The target was a COQ10 START domain-containing protein (coenzyme Q-binding protein) from Chloroflexota: MKTVEVTVDIKAPLDVVLREISEYTHPPILHKSVIKSVQVLEDKDNVSIALWRLKVLGFTRTAKQKQTVMPPDKMTNETIGGFARGTLESTFLYETDGGTKIVDRIEIRVPRWGKLLEIPVAWYTKRLTMGILLDHKRDLESRYS

The starting binder was an antibody Fv, numbered here sequentially along each chain: VH: EVQLVESGGGLVQPGGSLRLSCAASGFTFSDAYMHWVRQAPGKGLEWVGLILMSGTLLIYDPKFQDRATISADNSKNTAYLQMNSLRAEDTAVYYCAREDGYDFPYWGQGTLVTVSS VL: DIQMTQSPSSLSASVGDRVTITCRASRDSISGPNWYQQKPGKAPKVLIYYTNRIHEGVPSRFSGSGSGTDYTLTISSLQPEDFATYYCLQVHNSRRTFGQGTKVEIK

Predicted complex (target, then binder):
Amino acid sequence: MKTVEVTVDIKAPLDVVLREISEYTHPPILHKSVIKSVQVLEDKDNVSIALWRLKVLGFTRTAKQKQTVMPPDKMTNETIGGFARGTLESTFLYETDGGTKIVDRIEIRVPRWGKLLEIPVAWYTKRLTMGILLDHKRDLESRYS
Amino acid sequence: EVQLVESGGGLVQPGGSLRLSCAASGFTFSDAYMHWVRQAPGKGLEWVGLILMSGTLLIYDPKFQDRATISADNSKNTAYLQMNSLRAEDTAVYYCAREDGYDFPYWGQGTLVTVSS
Amino acid sequence: DIQMTQSPSSLSASVGDRVTITCRASRDSISGPNWYQQKPGKAPKVLIYYTNRIHEGVPSRFSGSGSGTDYTLTISSLQPEDFATYYCLQVHNSRRTFGQGTKVEIK
């Protein structure tokens, strides 16, 4: 198991940032190169389950994720089925002088037969995650400021 | 100028089906989030669901998930709501609305659906 | 399921009065609601988004506030054209949930 961490500063209030990164309506537009589609299977009480179709290294992969939002400043996304099952993403928000700092920590699980790929997978995950967070930064800062 | 026009409402018998249309103009259609909202006579607003017009996102309120189908035809700049197994409590004005960021600044005029024997 | 409860369900007020409408979420909201105005026979119109941000063209007498589960729409000086029903709308993950509405009548 390998952990990667990505940090981004966004010039928007913490609650606005949490709403934007936890909702499902913007990701297909903001992240067209990565997200092919999303189907929300269940959504109750800050916990949701969705089926994501993602483009990973030229291939479309399906992952079932359980998202838990813990207001005011935290959420998790656990892959409970499909591609990368067992991966846990923990997202932490902190107030700053001009906005919000996001610390996104991803615990990556690869199958035993893919263990030699752990470092390349971690690098790719970090790059994708940074791209996703920068898309949110650009969108929020254009709308909020 | 953004314009949304609903159509397809009317009188339907219980157990029947209806397909509502929302014709859109004045914006880039494939990147639009289109919502369906209904309002029973004398009652409040009730969200039915949404579609990203490119077809990559489709979300329903669970209350409608088993009997509503939202779809889009980008060649006609039109979103659709198909309702099946209609009941008297489905009598309402049905609106389509375009999301612009976090709010719904653009609404159609609504189309009335009456479910009555 | 998250529910949005508005209070009061209706009120009567005079021109110039300060009117306050509350919207309470049944559980912690991720962020605050949008607010909509609807006049009889018309589609709703957006007033406020992200709790307190006034939509373009909306008069400054409208304001929003709140945090956690409790949010407020305030009309600082009620005008005759403000006779309408007001709705809060919460965005929660994939859901949009309207409050039941508050009817404002002018005496």

The site spanned helices, strands and loops of the target. VH covered the stretch from Thr25 to Lys32 and the strand carrying Val38 and Val40. VL lay over helical Arg19, Glu20 and Tyr144 and reached an acidic patch at Asp43 and Asp45. Every structure and binding effect described here was a computational prediction, not a measurement.

## Variant 1

With VH Tyr102Ser, VL Ile30Leu and VL Arg95Thr, the predicted interaction with the target was greatly weakened. VH Tyr102 had lain against target Arg19, Glu20 and His26, hydrogen bonding to Glu20. VL Ile30 had touched target Leu18, Arg19 and Val69, and VL Arg95 had touched Asp43. No reliable complex emerged. Losing the aromatic ring was a plausible cause, but the changes could not be separated.

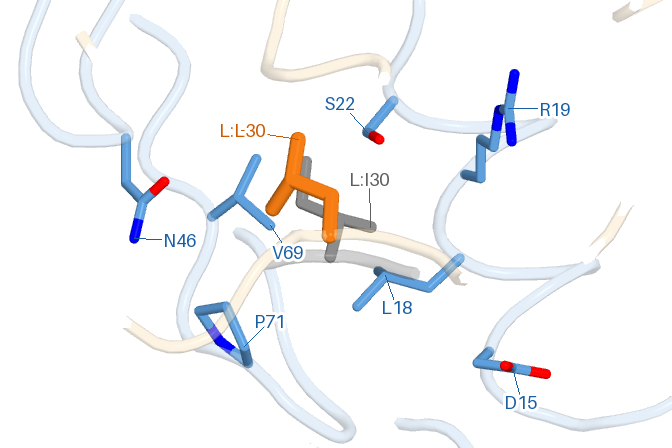
VL Ile30Leu near target Leu18, Arg19 and Val69, with the old side chain gray, the new one orange and target residues blue. These views use one predicted model apiece and draw its polar contacts as dashes; only those that persist from model to model count as bonds in the text.

## Variant 2

The binder carrying VH Tyr102Asn, VL Ile30Asn and VL Arg96Ile was predicted to bind far more loosely, and its placement was uncertain. The changes removed the same ring, put a polar amide beside target Leu18 and Val69, and took away the charge that had paired VL Arg96 with target Glu23. Any of these could have been costly.

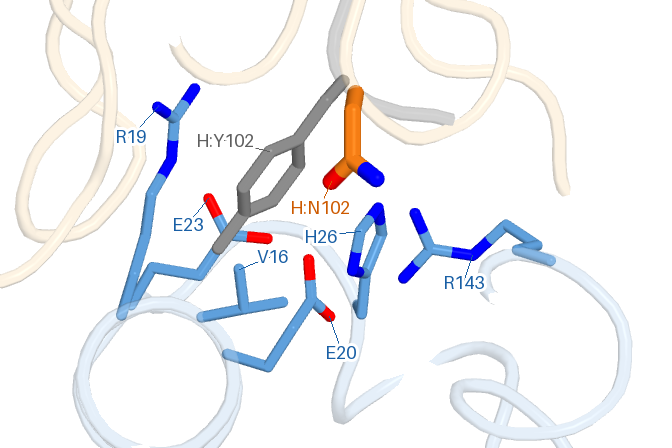
VH Tyr102Asn, with the variant laid onto the earlier pose, near target Arg19, Glu20 and His26.

## Variant 3

Once VL Arg53Lys was introduced, the binder was expected to bind more tightly. The arginine in CDR-L2 had rested against target Tyr144 and hydrogen bonded to its backbone. Lysine kept only the packing, and VL His92 lost its contact with target Asn46, so the contacts did not explain the gain. This became the best design so far.

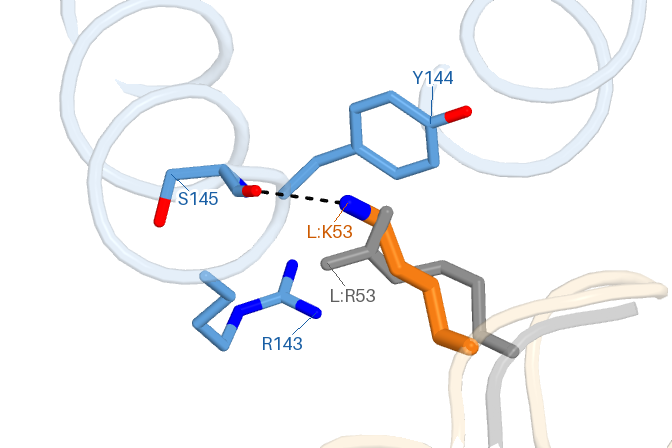
VL Arg53Lys beside target Arg143, Tyr144 and Ser145.

## Variant 4

Following VH Leu57Tyr, predicted binding was sharply reduced. The leucine in CDR-H2 had fitted against target Tyr24, Thr25 and Val38, whereas tyrosine gave no dependable binding mode. A longer, rigid ring probably could not fit a space suited to an aliphatic chain.

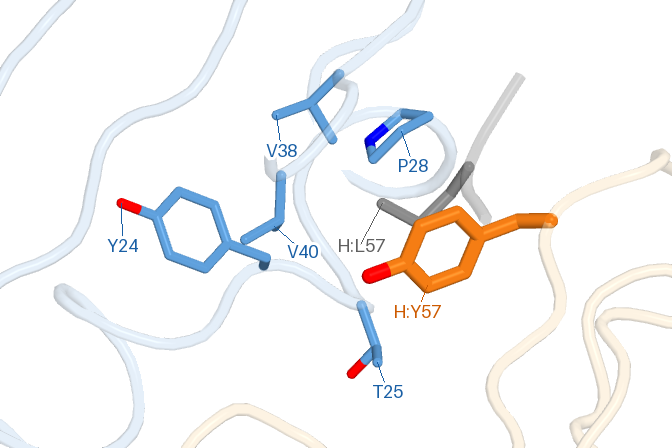
VH Leu57Tyr near target Tyr24, Thr25 and Val38.

## Variant 5

VH Tyr33Trp appeared highly detrimental to predicted binding. The tyrosine in CDR-H1 had hydrogen bonded to the backbone of target Thr25 while lying against Thr25 and Ile29. With tryptophan the complex could not be placed with confidence, perhaps because the indole was too broad or held its donor in the wrong place.

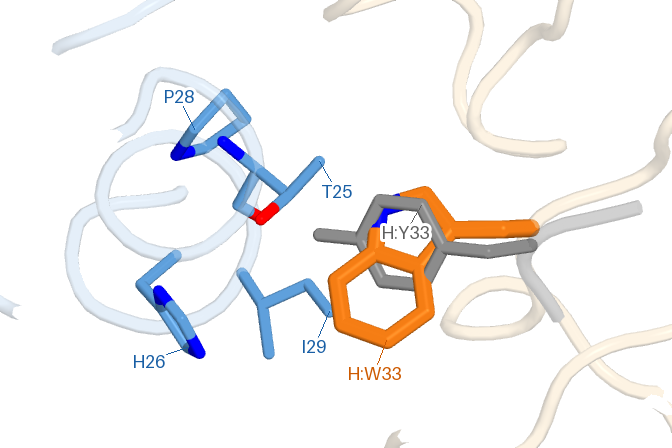
VH Tyr33Trp near target Thr25, His26 and Ile29.

## Variant 6

In the variant with VL Lys53Met, Asn93Tyr and Arg95Ile, the modelled interaction was much weakened. VL Lys53 had touched target Tyr144, while in CDR-L3 Asn93 had hydrogen bonded to target Asp43 and Arg95 had formed a salt bridge with it. No convincing complex remained. Exchanging these polar partners for greasier groups may have left the carboxylate poorly satisfied.

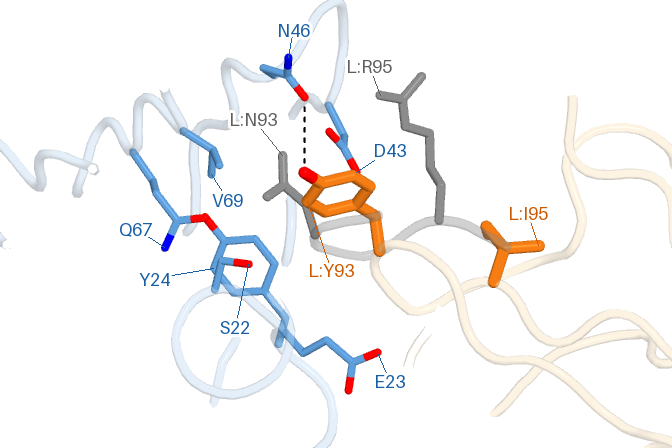
VL Asn93Tyr and Arg95Ile near target Tyr24, Asp43 and Asn46.

## Variant 7

With VL Ile30Val, Tyr49Gln and Arg96Ser, the binder was predicted to hold the target far more loosely, with no settled orientation. Valine shortened the side chain facing target Leu18, Arg19 and Val69, and framework Tyr49 had only grazed target Arg143. As in variant 2, the VL Arg96 salt bridge to target Glu23 was removed, making it a suspect, although VL position 30 had also changed both times.

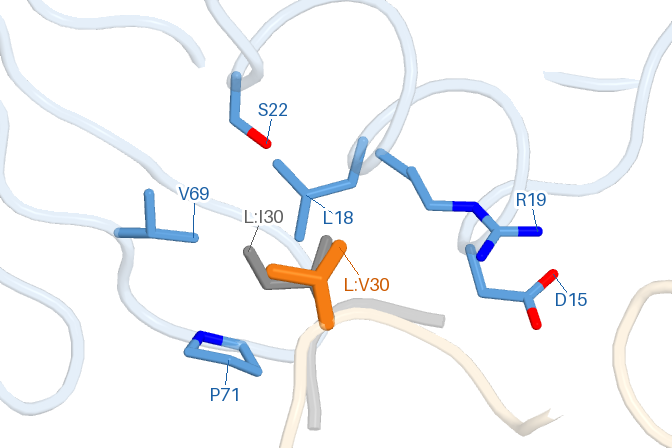
VL Ile30Val near target Leu18, Arg19 and Val69.

## Variant 8

Once VH Gly101Arg, VL His92Leu and VL Asn93Arg were introduced, the binder was predicted to bind more tightly. VH Gly101 had merely brushed target His26. The arginine hydrogen bonded to it and formed salt bridges with Glu20 and Asp139, despite the nearby positive charge of target Arg143.

VL Arg93 replaced a hydrogen bond to target Asp43 with a salt bridge, while VL Arg95 lost its own. It also lay against target Ser22, Tyr24 and Asn46, bonding backbone to backbone with Tyr24. VL Leu92, like the histidine, scarcely reached the target. Long cationic side chains plausibly suited these acidic surroundings, and all three changes were carried forward.

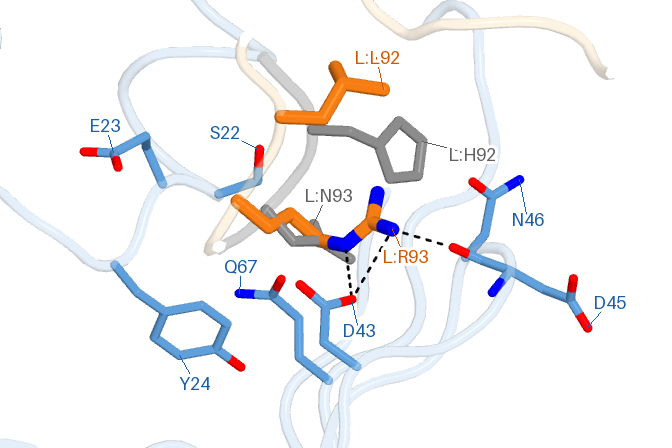
VL Asn93Arg and His92Leu near target Ser22, Tyr24, Asp43 and Asn46.

## Variant 9

Following VL Ile30Leu, predicted binding was essentially unaltered. Leucine kept the contacts with target Leu18, Arg19 and Val69 and added Pro71, so this largely nonpolar patch seemed to accept either isomer. That pointed to the other changes as the likelier trouble in variant 1. Isoleucine was retained.

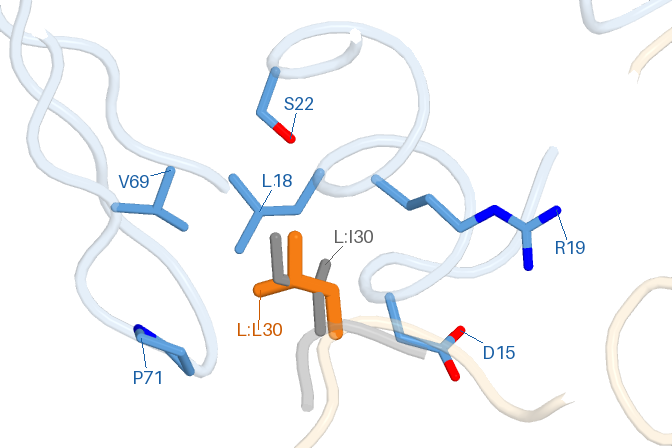
VL Ile30Leu near target Leu18, Arg19, Val69 and Pro71.

## Variant 10

Together, VH Asp31Asn, VH Leu52Arg and VL Val91Leu appeared detrimental to computed binding. VH Asn31 still touched target Ile29 but could not keep the salt bridge to Lys32. VH Arg52 stayed against target Pro28 but lost the leucine's contact with Ile29, and VL position 91 remained peripheral. The lost ion pair and a charge placed on a nonpolar patch were both reasonable explanations.

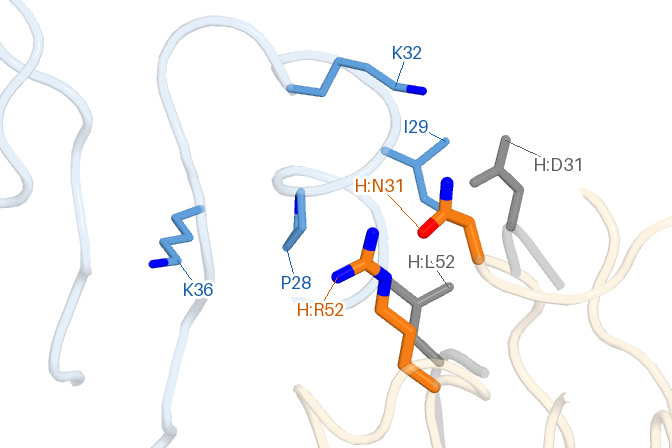
VH Leu52Arg and Asp31Asn near target Pro28, Ile29 and Lys32.

## Variant 11

In the variant with VH Tyr33Asn, VH Thr56Ala and VL Pro33Leu, the predicted interaction was strengthened. VH Asn33 kept the hydrogen bond to the target Thr25 backbone without the ring's packing. VH Ala56 touched target Ser37, as threonine had, but also met Pro28 and bonded backbone to backbone with Val38. VL position 33 made no steady contact before or after.

Elsewhere, VH Arg101 gained a backbone hydrogen bond with target His26, and VL Ser31 lost contact with Asp15 and Arg19. Smaller side chains may have let VH settle differently, but no change could be credited alone. This became the best design so far.

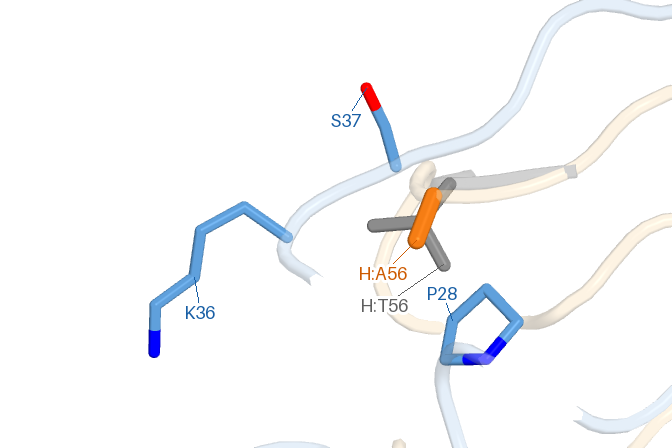
VH Thr56Ala near target Pro28, Lys36 and Ser37.

## Variant 12

The binder with VH Ile59Glu, VL Ser29Tyr and VL Arg93His was expected to bind much more loosely, and no trustworthy complex formed. VH Ile59 and VL Ser29 had made only glancing contacts. VL Arg93, by contrast, had been deeply engaged, pairing with target Asp43 and hydrogen bonding to Ser48 and Gln67. A shorter, mostly neutral histidine was unlikely to do the same, though the other changes may have contributed.

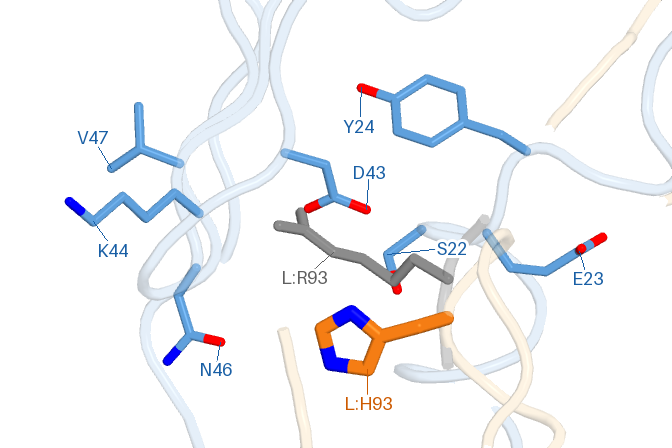
VL Arg93His, with the variant laid onto the earlier pose, near target Ser22, Tyr24 and Asp43.

## Variant 13

Once VH Leu57Met, VH Tyr102Glu and VL Tyr50Trp were introduced, the binder was modelled as binding more loosely. VH Met57 added target Val38 to its Thr25 contact, and VL Trp50 spread beyond Arg19 and Tyr144 to Val16, Leu140 and Arg143. VH Glu102, however, gave up the tyrosine's contacts with target Glu20, Glu23 and His26 and only skimmed Arg143. A carboxylate probably suited those glutamates poorly, and the extra packing did not make up the loss.

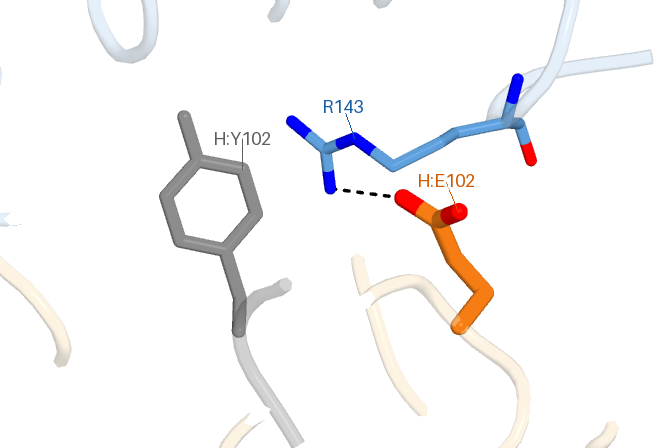
VH Tyr102Glu near target Arg143, with the old binder laid onto the new pose.

## Variant 14

Following VH Asn33Tyr, VH Arg101Gly and VL Ile30Leu, computed binding was about the same. VH Tyr33 kept the backbone hydrogen bond and regained packing with target Thr25 and Ile29. VH Gly101 lost the salt bridge to target Asp139, and VL Leu30 shifted from Val69 and Pro71 toward Asp15 and Leu18. Gains and losses may have cancelled, but neither VH Asn33 nor Arg101 seemed indispensable. The best design so far stood.

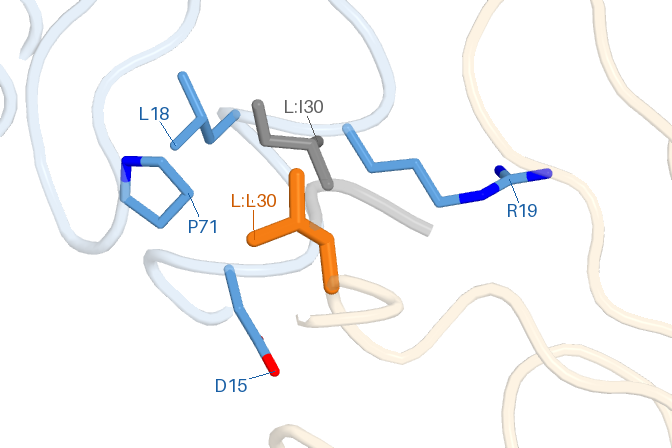
VL Ile30Leu near target Asp15, Leu18 and Arg19, with the old binder laid onto the new pose.

## Variant 15

The combination of VH Asp31Tyr, VL Ile30Leu and VL Ser94Leu appeared unfavorable for predicted binding. VH Tyr31 touched target Lys32 without a salt bridge, and VL Leu30 again moved toward Asp15 and Leu18. VL Leu94 stayed against target Tyr24 and Val40 but could not hydrogen bond to Asp43 as serine had. VL Arg93 also lost its bonds to target Ser48 and Gln67. Trading polar interactions for simple packing was the likely cost.

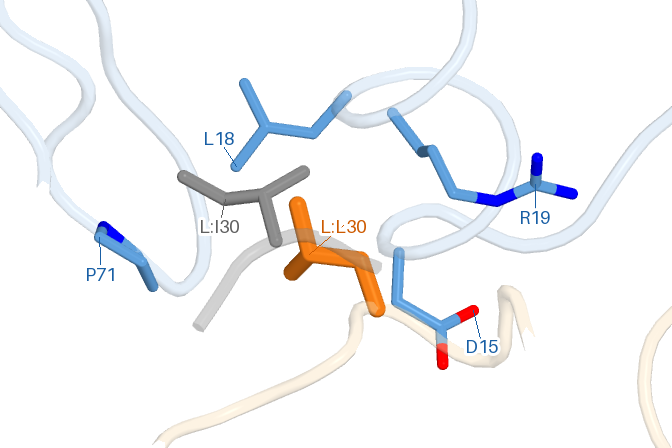
VL Ile30Leu near target Asp15, Leu18 and Arg19, with the old binder laid onto the new pose.

## Variant 16

In the VL Arg93Asp variant, the predicted interaction was greatly weakened. The arginine's salt bridge, hydrogen bonds and broad packing gave way to a short carboxylate beside target Asp43. Made alone, this change showed how much the position mattered, probably through both lost contacts and repulsion between like charges.

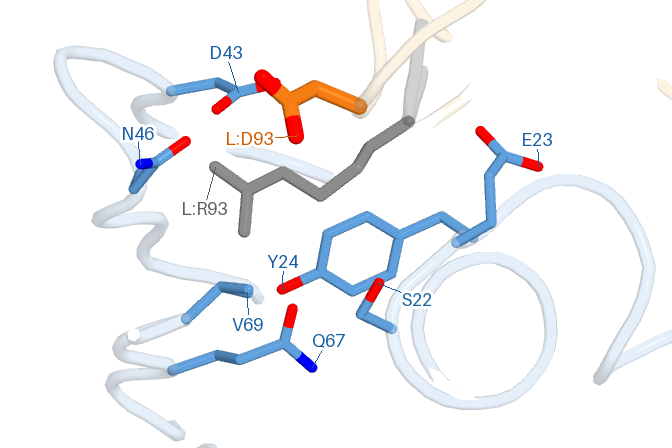
VL Arg93Asp near target Tyr24, Asp43 and Gln67.

## Variant 17

With VL Ser94Val, the binder was predicted to bind more loosely. Valine still touched target Tyr24 and Val40 but met Asp43 without a hydrogen bond, and a regained salt bridge from VL Arg95 to Asp43 did not compensate. With the leucine in variant 15, this suggested that the small hydroxyl was worth more than added nonpolar bulk.

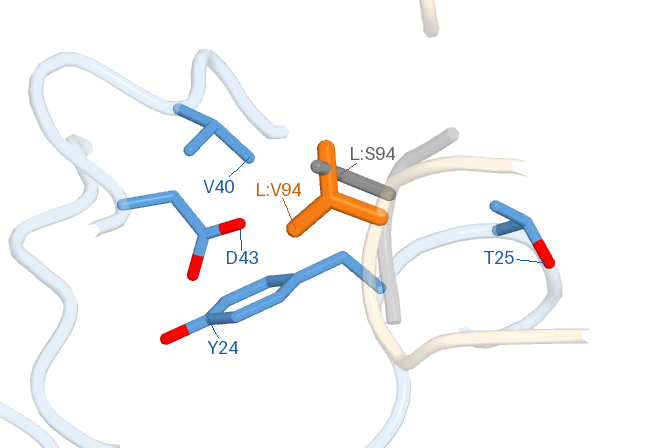
VL Ser94Val near target Tyr24, Val40 and Asp43.

## The overall design

The best design overall was variant 11: VH: EVQLVESGGGLVQPGGSLRLSCAASGFTFSDANMHWVRQAPGKGLEWVGLILMSGALLIYDPKFQDRATISADNSKNTAYLQMNSLRAEDTAVYYCAREDRYDFPYWGQGTLVTVSS VL: DIQMTQSPSSLSASVGDRVTITCRASRDSISGLNWYQQKPGKAPKVLIYYTNKIHEGVPSRFSGSGSGTDYTLTISSLQPEDFATYYCLQVLRSRRTFGQGTKVEIK

It carried VH Tyr33Asn, Thr56Ala and Gly101Arg with VL Pro33Leu, Arg53Lys, His92Leu and Asn93Arg. Its interface was confidently modelled, and it was predicted to bind far better than the starting Fv.

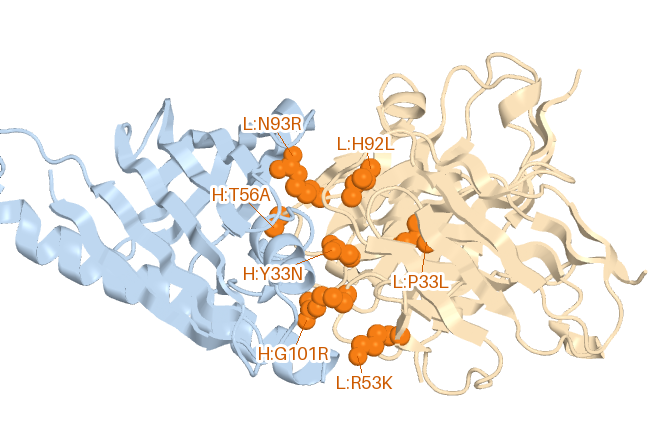
The final complex, with the target pale blue, the binder pale orange and side chains differing from the start as orange spheres.

## What the target wanted

The predictions favored, most clearly, cationic and hydrogen-bonding partners around target Asp43: a long arginine at VL 93 and a small hydroxyl at VL 94. They also favored lysine over arginine at VL 53, against target Tyr144. On less direct evidence, they supported keeping VH Tyr102 beside target Glu20 and His26, VH Asp31 opposite Lys32, VH Leu52 on Pro28 and Ile29, and VL Arg96 near Glu23 and Thr25.

Other positions offered some latitude. VL 30 accepted isoleucine or leucine, and VH 33 accepted tyrosine or asparagine as a partner for the target Thr25 backbone. VH Arg101 reached target Asp139 but did not appear essential.

The predictions disfavored larger aromatics at VH 33 and 57, an acid at VL 93 and probably at VH 102, and nonpolar replacements for VL Ser94.